The target was a Mor transcription activator family protein from Halomonas, with this sequence: MEQSLDEISIADAYLEGVITDDDLLAESGENFGALVVACGEMAARLVDAYGGTRLYVPCRLDPGGQLAQALGEQSAQTLIDLCEREDVGVPRLMSLRRTIRNQKIVALRETGAAPAKLALHFNLTERQIHSIVRQHRIQAKA

The starting binder was a nanobody (VHH): QVQLVESGGGLVQAGGSLRLSCAASGSTSGIIAMGWYRQAPGKQRELVAAILPGGSSLYADSVKGRFTLSRDNAKNTVYLQMNSLKPEDTAVYYCNVYQKGAYWGQGTQVTVSS

Backbone model:
Amino acid sequence: MEQSLDEISIADAYLEGVITDDDLLAESGENFGALVVACGEMAARLVDAYGGTRLYVPCRLDPGGQLAQALGEQSAQTLIDLCEREDVGVPRLMSLRRTIRNQKIVALRETGAAPAKLALHFNLTERQIHSIVRQHRIQAKA
Amino acid sequence: QVQLVESGGGLVQAGGSLRLSCAASGSTSGIIAMGWYRQAPGKQRELVAAILPGGSSLYADSVKGRFTLSRDNAKNTVYLQMNSLKPEDTAVYYCNVYQKGAYWGQGTQVTVSS
Repeated sequence: MEQSLDEISIADAYLEGVITDDDLLAESGENFGALVVACGEMAARLVDAYGGTRLYVPCRLDPGGQLAQALGEQSAQTLIDLCEREDVGVPRLMSLRRTIRNQKIVALRETGAAPAKLALHFNLTERQIHSIVRQHRIQAKA
Repeated sequence: QVQLVESGGGLVQAGGSLRLSCAASGSTSGIIAMGWYRQAPGKQRELVAAILPGGSSLYADSVKGRFTLSRDNAKNTVYLQMNSLKPEDTAVYYCNVYQKGAYWGQGTQVTVSS
């Protein structure tokens, strides 16, 4: 059950090829965008773990520490190499999360899942489900 | 293009089990949903189970607790474990993958006899 946009993983969508570096960049400022260009996977993991916060980047990786657990050791080391002793503002990417959720809704609806079932799964109304599908059809025709 | 290979259907007695498998191949990046739909004679195709990015699943109410969907992301393969089968589960089961559009398998017959 995916009841809120914060439960939509940016990292999962990125690793599965649902979103790209360009999708991340479109909602990133210049500073976070540089991290996306350097390593999209690490940037996506940052959003999931620290979105909406400012993160102090240490000068050394603690392999058992919170940073390594949140990002994985490789992504955490990459972040340290790029930004040690800096504060990084991590965006939430809520518009992108909404896009990902809506893609899932459209996918299931177009293959035949009932609107009521989708409404319960995504914690939306049936009216919202119909609106999302209608907007997709309008954009597909444009 | 995505190609789907289904397996595991057949004839089984009520109360029995079957495991369906569906492997997606070809251009598989960006798959938004994978799952199973079924169609009995004279009825519309209905969702049985689907799995989404991040691992959340939807099930038809009629199969909850009896059917389990799982995914091997490395192989782009989904498995439908069907336990406690009933005659009303008799249908053609179709694998489905949604990417930029829907891709459907050829269908596999599941027949549950009393």

The site was largely helical. Binder residues from CDR1 and CDR2 lay against the target's Gln103, Lys104, Ala107 and Leu108, while CDR3 and the framework gathered around its Thr111. Two salt bridges joined the binder's Asp61 and Arg71 to the target's Lys117 and Glu16, respectively. Numbering is sequential along each chain and follows no antibody scheme.

All structures and binding outcomes described here were computed, and none was measured. Each step mutated the working design, meaning the best design up to that point.

## Step 1: Position 58

The first mutation put lysine in place of Leu58, a CDR2 residue resting on the target's Leu108 and His121. The variant scored far below the starting design and was dropped. It could not be placed reliably on the target, perhaps because a charged side chain was a poor partner for a nonpolar patch.

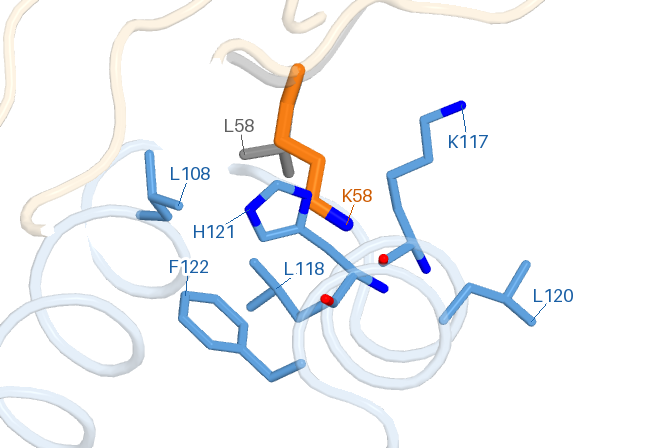
Lysine (orange) in place of Leu58 (gray), overlaid on the earlier pose, with target residues in blue, including Leu108, Lys117 and His121. The close-ups each come from a single predicted structure, whose polar contacts are dashed; the discussion ignores those that don't recur across predictions.

## Step 2: Position 32

Serine was tried in place of Ile32, which reached from CDR1 to the target's Gln103, Lys104 and Ala107. Predicted affinity was much lower, and isoleucine stayed. No dependable binding mode emerged. Small, polar serine probably could not cover the helix surface as isoleucine had.

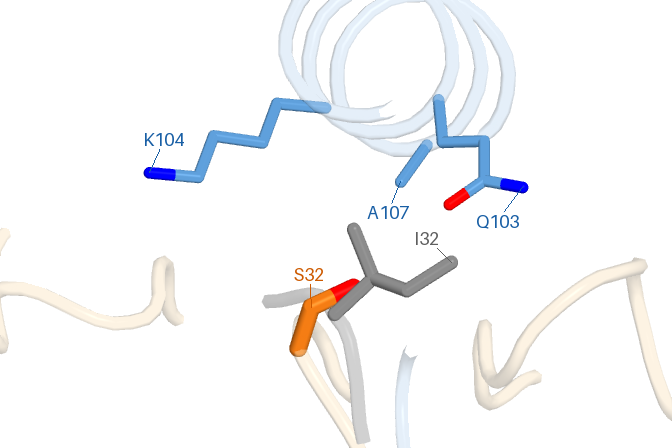
Serine in place of Ile32, beside the target's Gln103, Lys104 and Ala107.

## Step 3: Position 59

This step put glutamate in place of Tyr59, a CDR2 residue whose backbone hydrogen-bonded to the target's Lys117. The variant was superior by the score and became the working design.

The backbone bond survived, and the binder's Lys64 no longer sat close to the like-charged target Lys117. Elsewhere, binder Leu47 gained contact with target Ala113, while binder Tyr98 lost its hydrogen bond to target Glu110. An added negative charge may have eased repulsion in this lysine-rich region, although Glu59 formed no salt bridge.

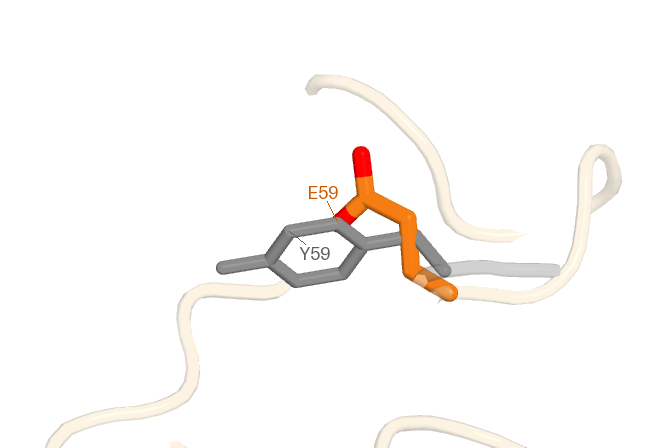
Glutamate in place of Tyr59, with no target residue near enough to draw.

## Step 4: Position 58

Phenylalanine went in place of Leu58, the partner of the target's Leu108 and His121. It scored far below the working design and was not kept.

The ring touched both residues and also reached the target's Lys117 and Leu118. However, binder Tyr37 shifted its hydrogen bonding to the backbone of target Thr111 and Gly112, and binder Pro53 lost its packing against target Lys104. The extra bulk may have displaced the binder, showing that more local contact need not mean a better fit.

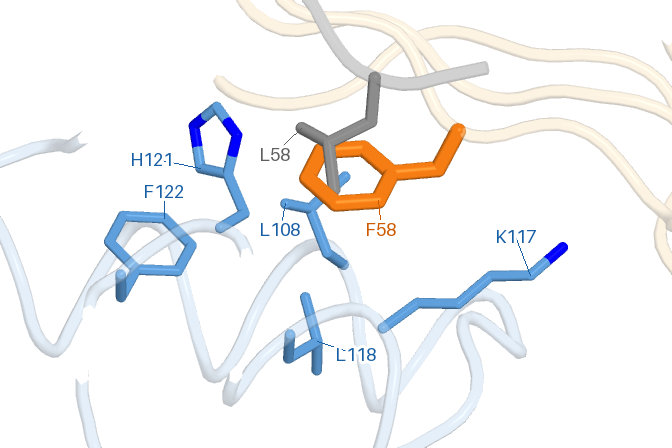
Phenylalanine in place of Leu58, among the target's Leu108, Lys117, Leu118 and His121.

## Step 5: Position 56

Glycine was put in place of Ser56, which in the working design lay against the target's Glu2 and hydrogen-bonded to it. The variant was far inferior by the score, so serine remained. Its placement on the target was uncertain. Removing the hydroxyl and loosening the CDR2 backbone could both have contributed.

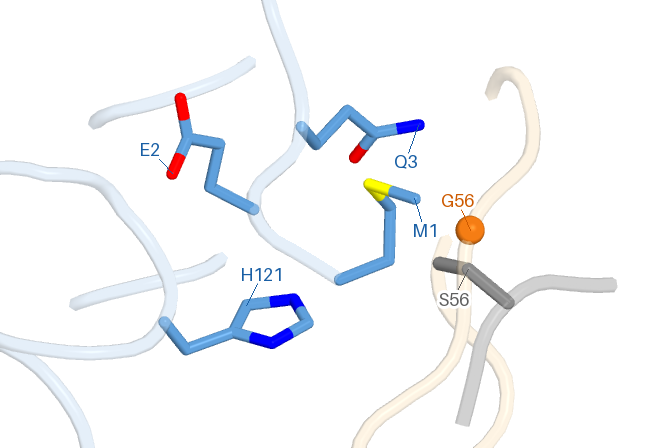
Glycine in place of Ser56, near the target's Met1, Glu2, Gln3 and His121.

## Step 6: Position 57

Next came leucine in place of Ser57, a CDR2 residue that only grazed the target's His121. Predicted affinity was higher, and Leu57 joined Glu59 in the working design.

Leucine itself still hardly reached His121. Elsewhere, binder Pro53 gained contact with target Asp12, and binder Tyr98 recovered its hydrogen bond to target Glu110. The benefit was therefore probably indirect.

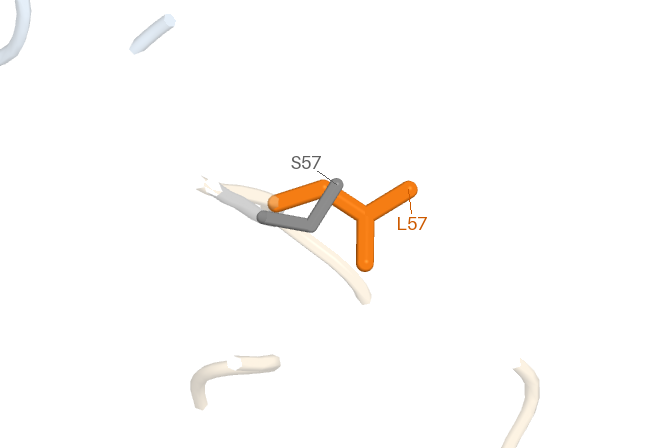
Leucine in place of Ser57, with no target residue close enough to appear.

## Step 7: Position 32

Aspartate was tested in place of Ile32, which now touched the target's Val18 as well as Gln103, Lys104 and Ala107. This mutation scored far below the working design and was discarded. No reliable complex was predicted, despite the positive charge of the nearby lysine. Together with the serine result, this suggested that position 32 needed nonpolar bulk.

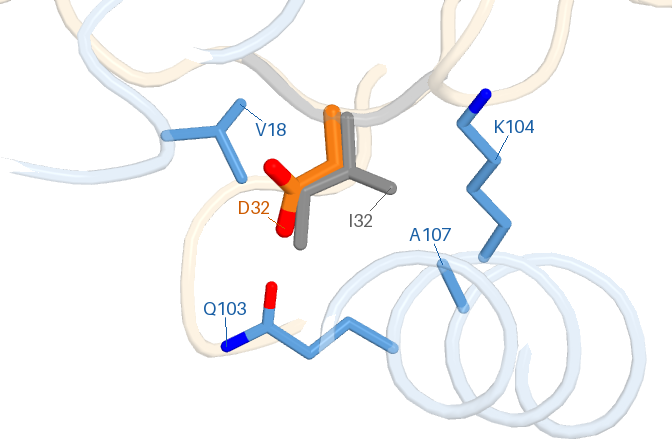
Aspartate in place of Ile32, overlaid on the earlier pose, with the target's Val18, Gln103, Lys104 and Ala107.

## Step 8: Position 98

In CDR3, histidine went in place of Tyr98, which lay on the target's Ala107 and Glu110 and hydrogen-bonded to the latter. Predicted affinity was far lower, and tyrosine was retained. The variant had no well-defined position on the target. Histidine can donate a hydrogen bond, but it may have been too short to reach the glutamate.

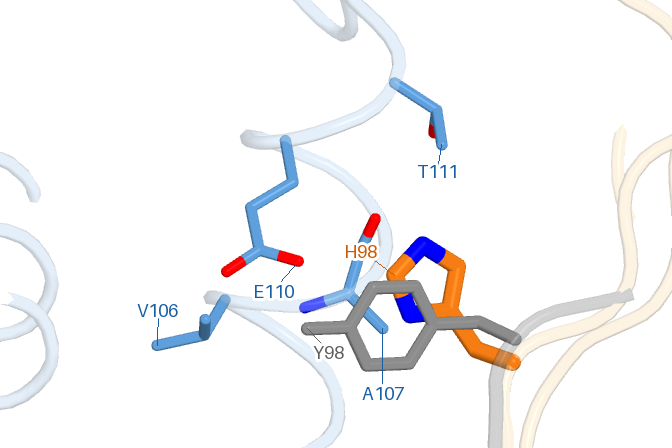
Histidine in place of Tyr98, beside the target's Val106, Ala107, Glu110 and Thr111.

## Step 9: Position 98

Asparagine was then tried in place of Tyr98, facing the same target residues, Ala107 and Glu110. By the score it was greatly inferior, and the working design stood. The binding geometry was again unresolved. Both replacements were polar and shorter, which suggested that tyrosine's broad ring and reach mattered more than polarity alone.

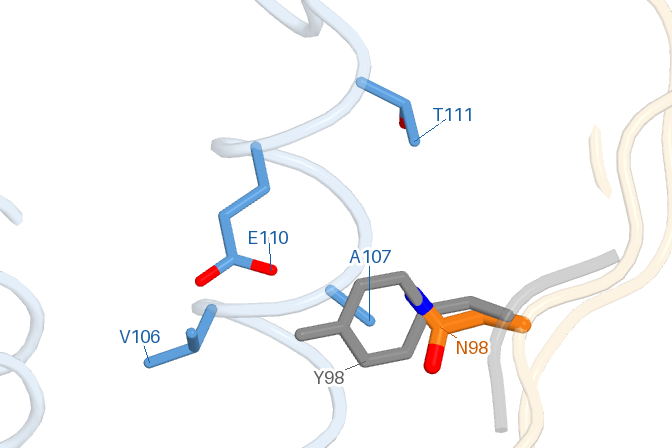
Asparagine in place of Tyr98, with the target's Val106, Ala107, Glu110 and Thr111.

## Step 10: Position 58

This mutation put tyrosine in place of Leu58, still seated on the target's Leu108 and His121. The variant scored far below the working design and was set aside.

Tyrosine kept both contacts, and new hydrogen bonds appeared, including one from binder Ser56 to target Lys104. Yet binder Ile32 lost the target's Val18 and Lys104, and binder Pro53 lost target Asp12. As with phenylalanine, an aromatic ring here seemed to fit only at the expense of packing elsewhere.

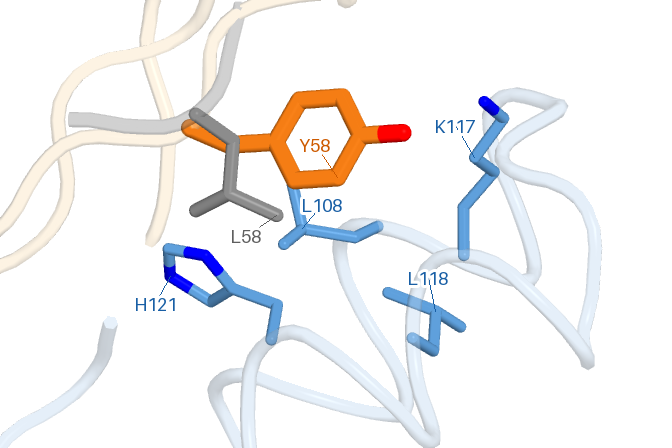
Tyrosine in place of Leu58, among the target's Leu108, Lys117, Leu118 and His121.

## Step 11: Position 29

Glutamate was introduced in place of Ser29, a CDR1 residue that brushed the target's Glu16 and Gly17. Predicted affinity was much lower, so the mutation was dropped.

The new side chain made the same marginal contacts, while binder Pro53 parted from target Asp12. A larger residue may have disturbed the loop, with possible added repulsion from Glu16, but the contacts did not explain so large a loss.

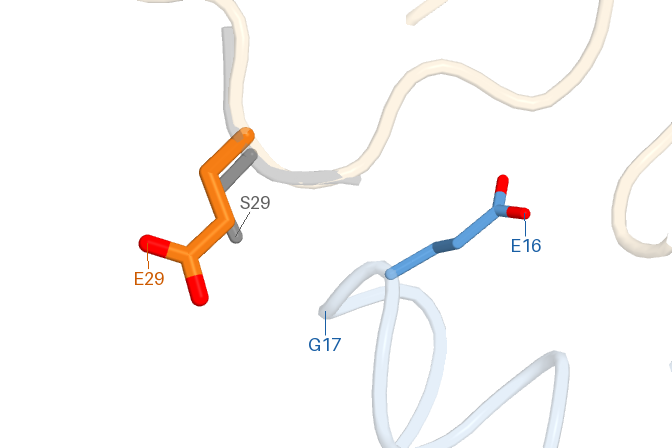
Glutamate in place of Ser29, near the target's Glu16 and Gly17.

## Step 12: Position 54

Tyrosine went in place of Gly54, which sat in CDR2 at the edge of contact with the target's Asp12. The result was far inferior by the score, and glycine stayed. No trustworthy arrangement of the two proteins emerged. The loop may have lacked room for a ring, or needed backbone angles that glycine adopts most easily.

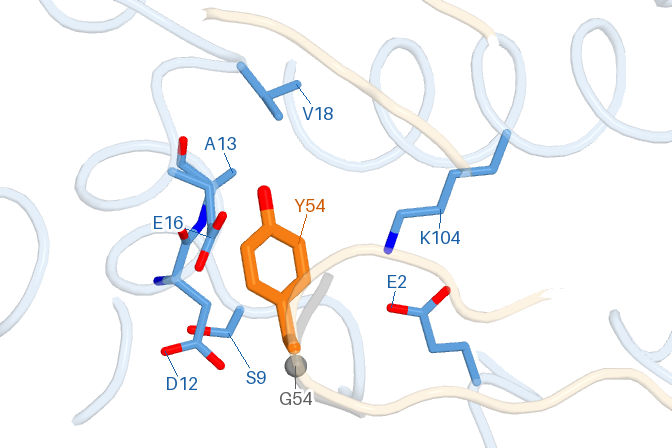
Tyrosine in place of Gly54, with target residues including Ser9, Asp12, Ala13 and Glu16.

## Step 13: Position 30

Lysine was put in place of Gly30, which linked CDR1 to the target's Glu16 through a hydrogen bond between their backbones. It scored far below the working design and was rejected. The complex could not be modelled with confidence. Although lysine complements glutamate in charge, a side chain here probably hindered the close approach of the backbones.

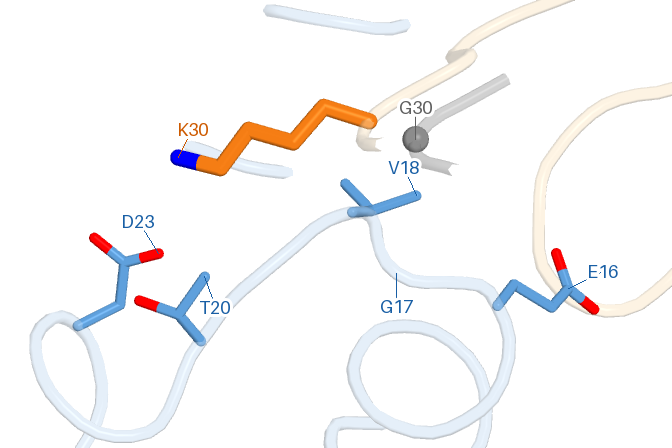
Lysine in place of Gly30, near the target's Glu16, Gly17, Val18 and Asp23.

## Step 14: Position 29

This step tried leucine in place of Ser29, with its faint contacts to the target's Glu16 and Gly17. Predicted affinity was far lower, and serine was kept. The variant's position on the target was uncertain. Since charged and nonpolar replacements had both fared badly, serine's small size or its influence on loop shape seemed the likeliest explanation.

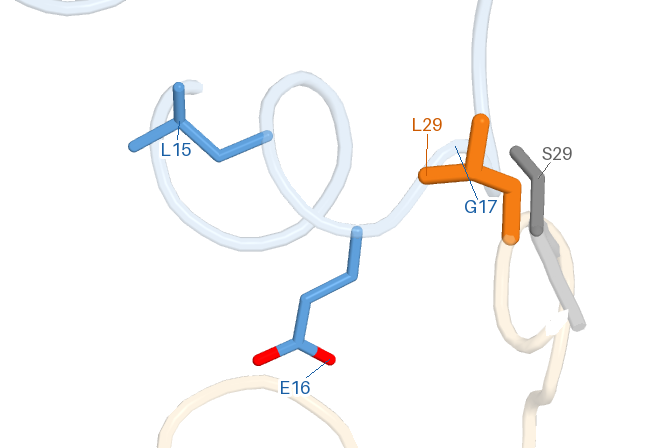
Leucine in place of Ser29, beside the target's Leu15, Glu16 and Gly17.

## Step 15: Position 53

Valine was tested in place of Pro53, a CDR2 residue lying against the target's Asp12, Glu16 and Lys104. The variant scored far above the working design and replaced it.

Valine kept Glu16 and Lys104, exchanged Asp12 for the target's nonpolar Ala13 and Val18, and made a backbone hydrogen bond to Lys104. Binder Ile31 gained a backbone hydrogen bond to target Glu16, and binder Leu58 reached target Lys117, although binder Ile32 lost target Ala107. Removing the proline ring probably let the loop settle, bringing a branched side chain onto a hydrophobic patch.

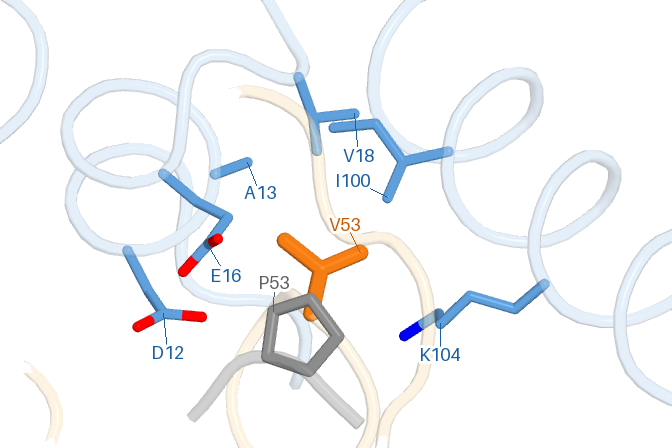
Valine in place of Pro53, among the target's Asp12, Ala13, Glu16, Val18 and Lys104.

## Step 16: Position 54

Phenylalanine went in place of Gly54, whose backbone now hydrogen-bonded to that of the target's Ser9. The mutation was far inferior by the score and was not carried forward.

The ring lay on the target's Asp12 and Ala13, but the Ser9 bond disappeared. Target Glu16 lost both its hydrogen bond to binder Ile31 and its salt bridge to binder Arg71, and binder Val53 left target Val18. Like tyrosine, phenylalanine appeared too bulky for this close-fitting loop.

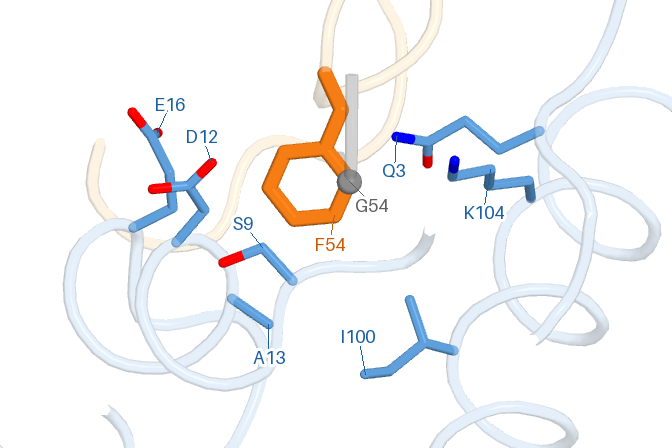
Phenylalanine in place of Gly54, with target residues including Ser9, Asp12, Ala13 and Glu16.

## Step 17: Position 57

Tyrosine was tried in place of Leu57, which scarcely reached the target's Met1 and His121. Predicted affinity was essentially unchanged, and leucine remained. Tyrosine made the same glancing contacts, consistent with a side chain that pointed mostly away from the target.

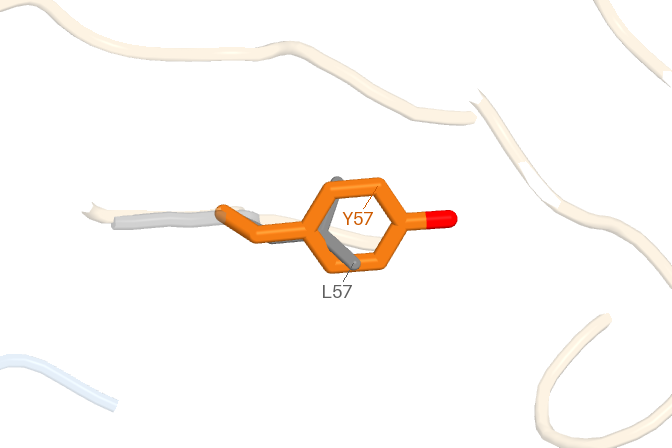
Tyrosine in place of Leu57, with no target residue within drawing range.

## The final design

The best design overall carried valine in place of Pro53, leucine in place of Ser57 and glutamate in place of Tyr59. It scored far above the start, and its interface was predicted with confidence.

Its sequence was: QVQLVESGGGLVQAGGSLRLSCAASGSTSGIIAMGWYRQAPGKQRELVAAILVGGSLLEADSVKGRFTLSRDNAKNTVYLQMNSLKPEDTAVYYCNVYQKGAYWGQGTQVTVSS

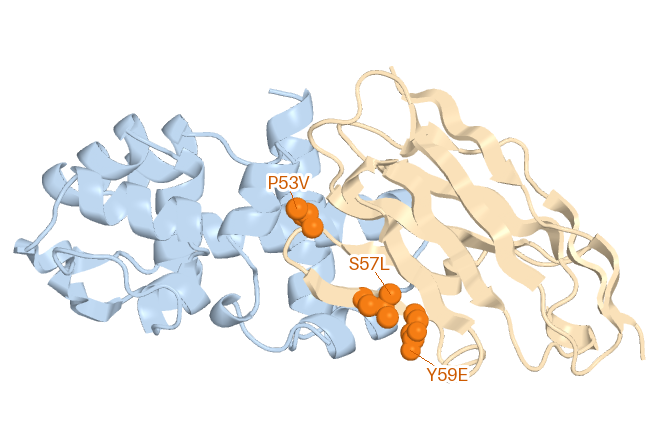
The final complex, with the target pale blue, the binder pale orange and the mutated side chains as orange spheres.

## What the target wanted from a binder

The predictions favored medium-sized aliphatic side chains at the heart of the interface. On the binder, these were Ile32, Leu52, Val53 and Leu58, which together covered the target's Ala13, Val18, Gln103, Lys104, Leu108 and His121. Binder Tyr98 supplied a ring and a hydrogen bond at target Ala107 and Glu110. The binder's Tyr37, Asn96 and Trp104 surrounded target Thr111, although these, like Leu52, were never varied.

Around this core, the predictions favored small binder residues: serine at 29 and 56, and glycine at 30 and 54, where the backbone bonded to target Glu16 and Ser9. They also favored complementary charge, with binder Arg71 at target Glu16, binder Asp61 at target Lys117, and glutamate nearby at binder position 59. Binder position 57 accepted leucine or tyrosine about equally.

The binder changes to avoid, by these predictions, were small polar or acidic residues at 32, lysine or aromatic rings at 58, shorter polar residues at 98, glycine at 56, and added bulk at 29, 30 or 54.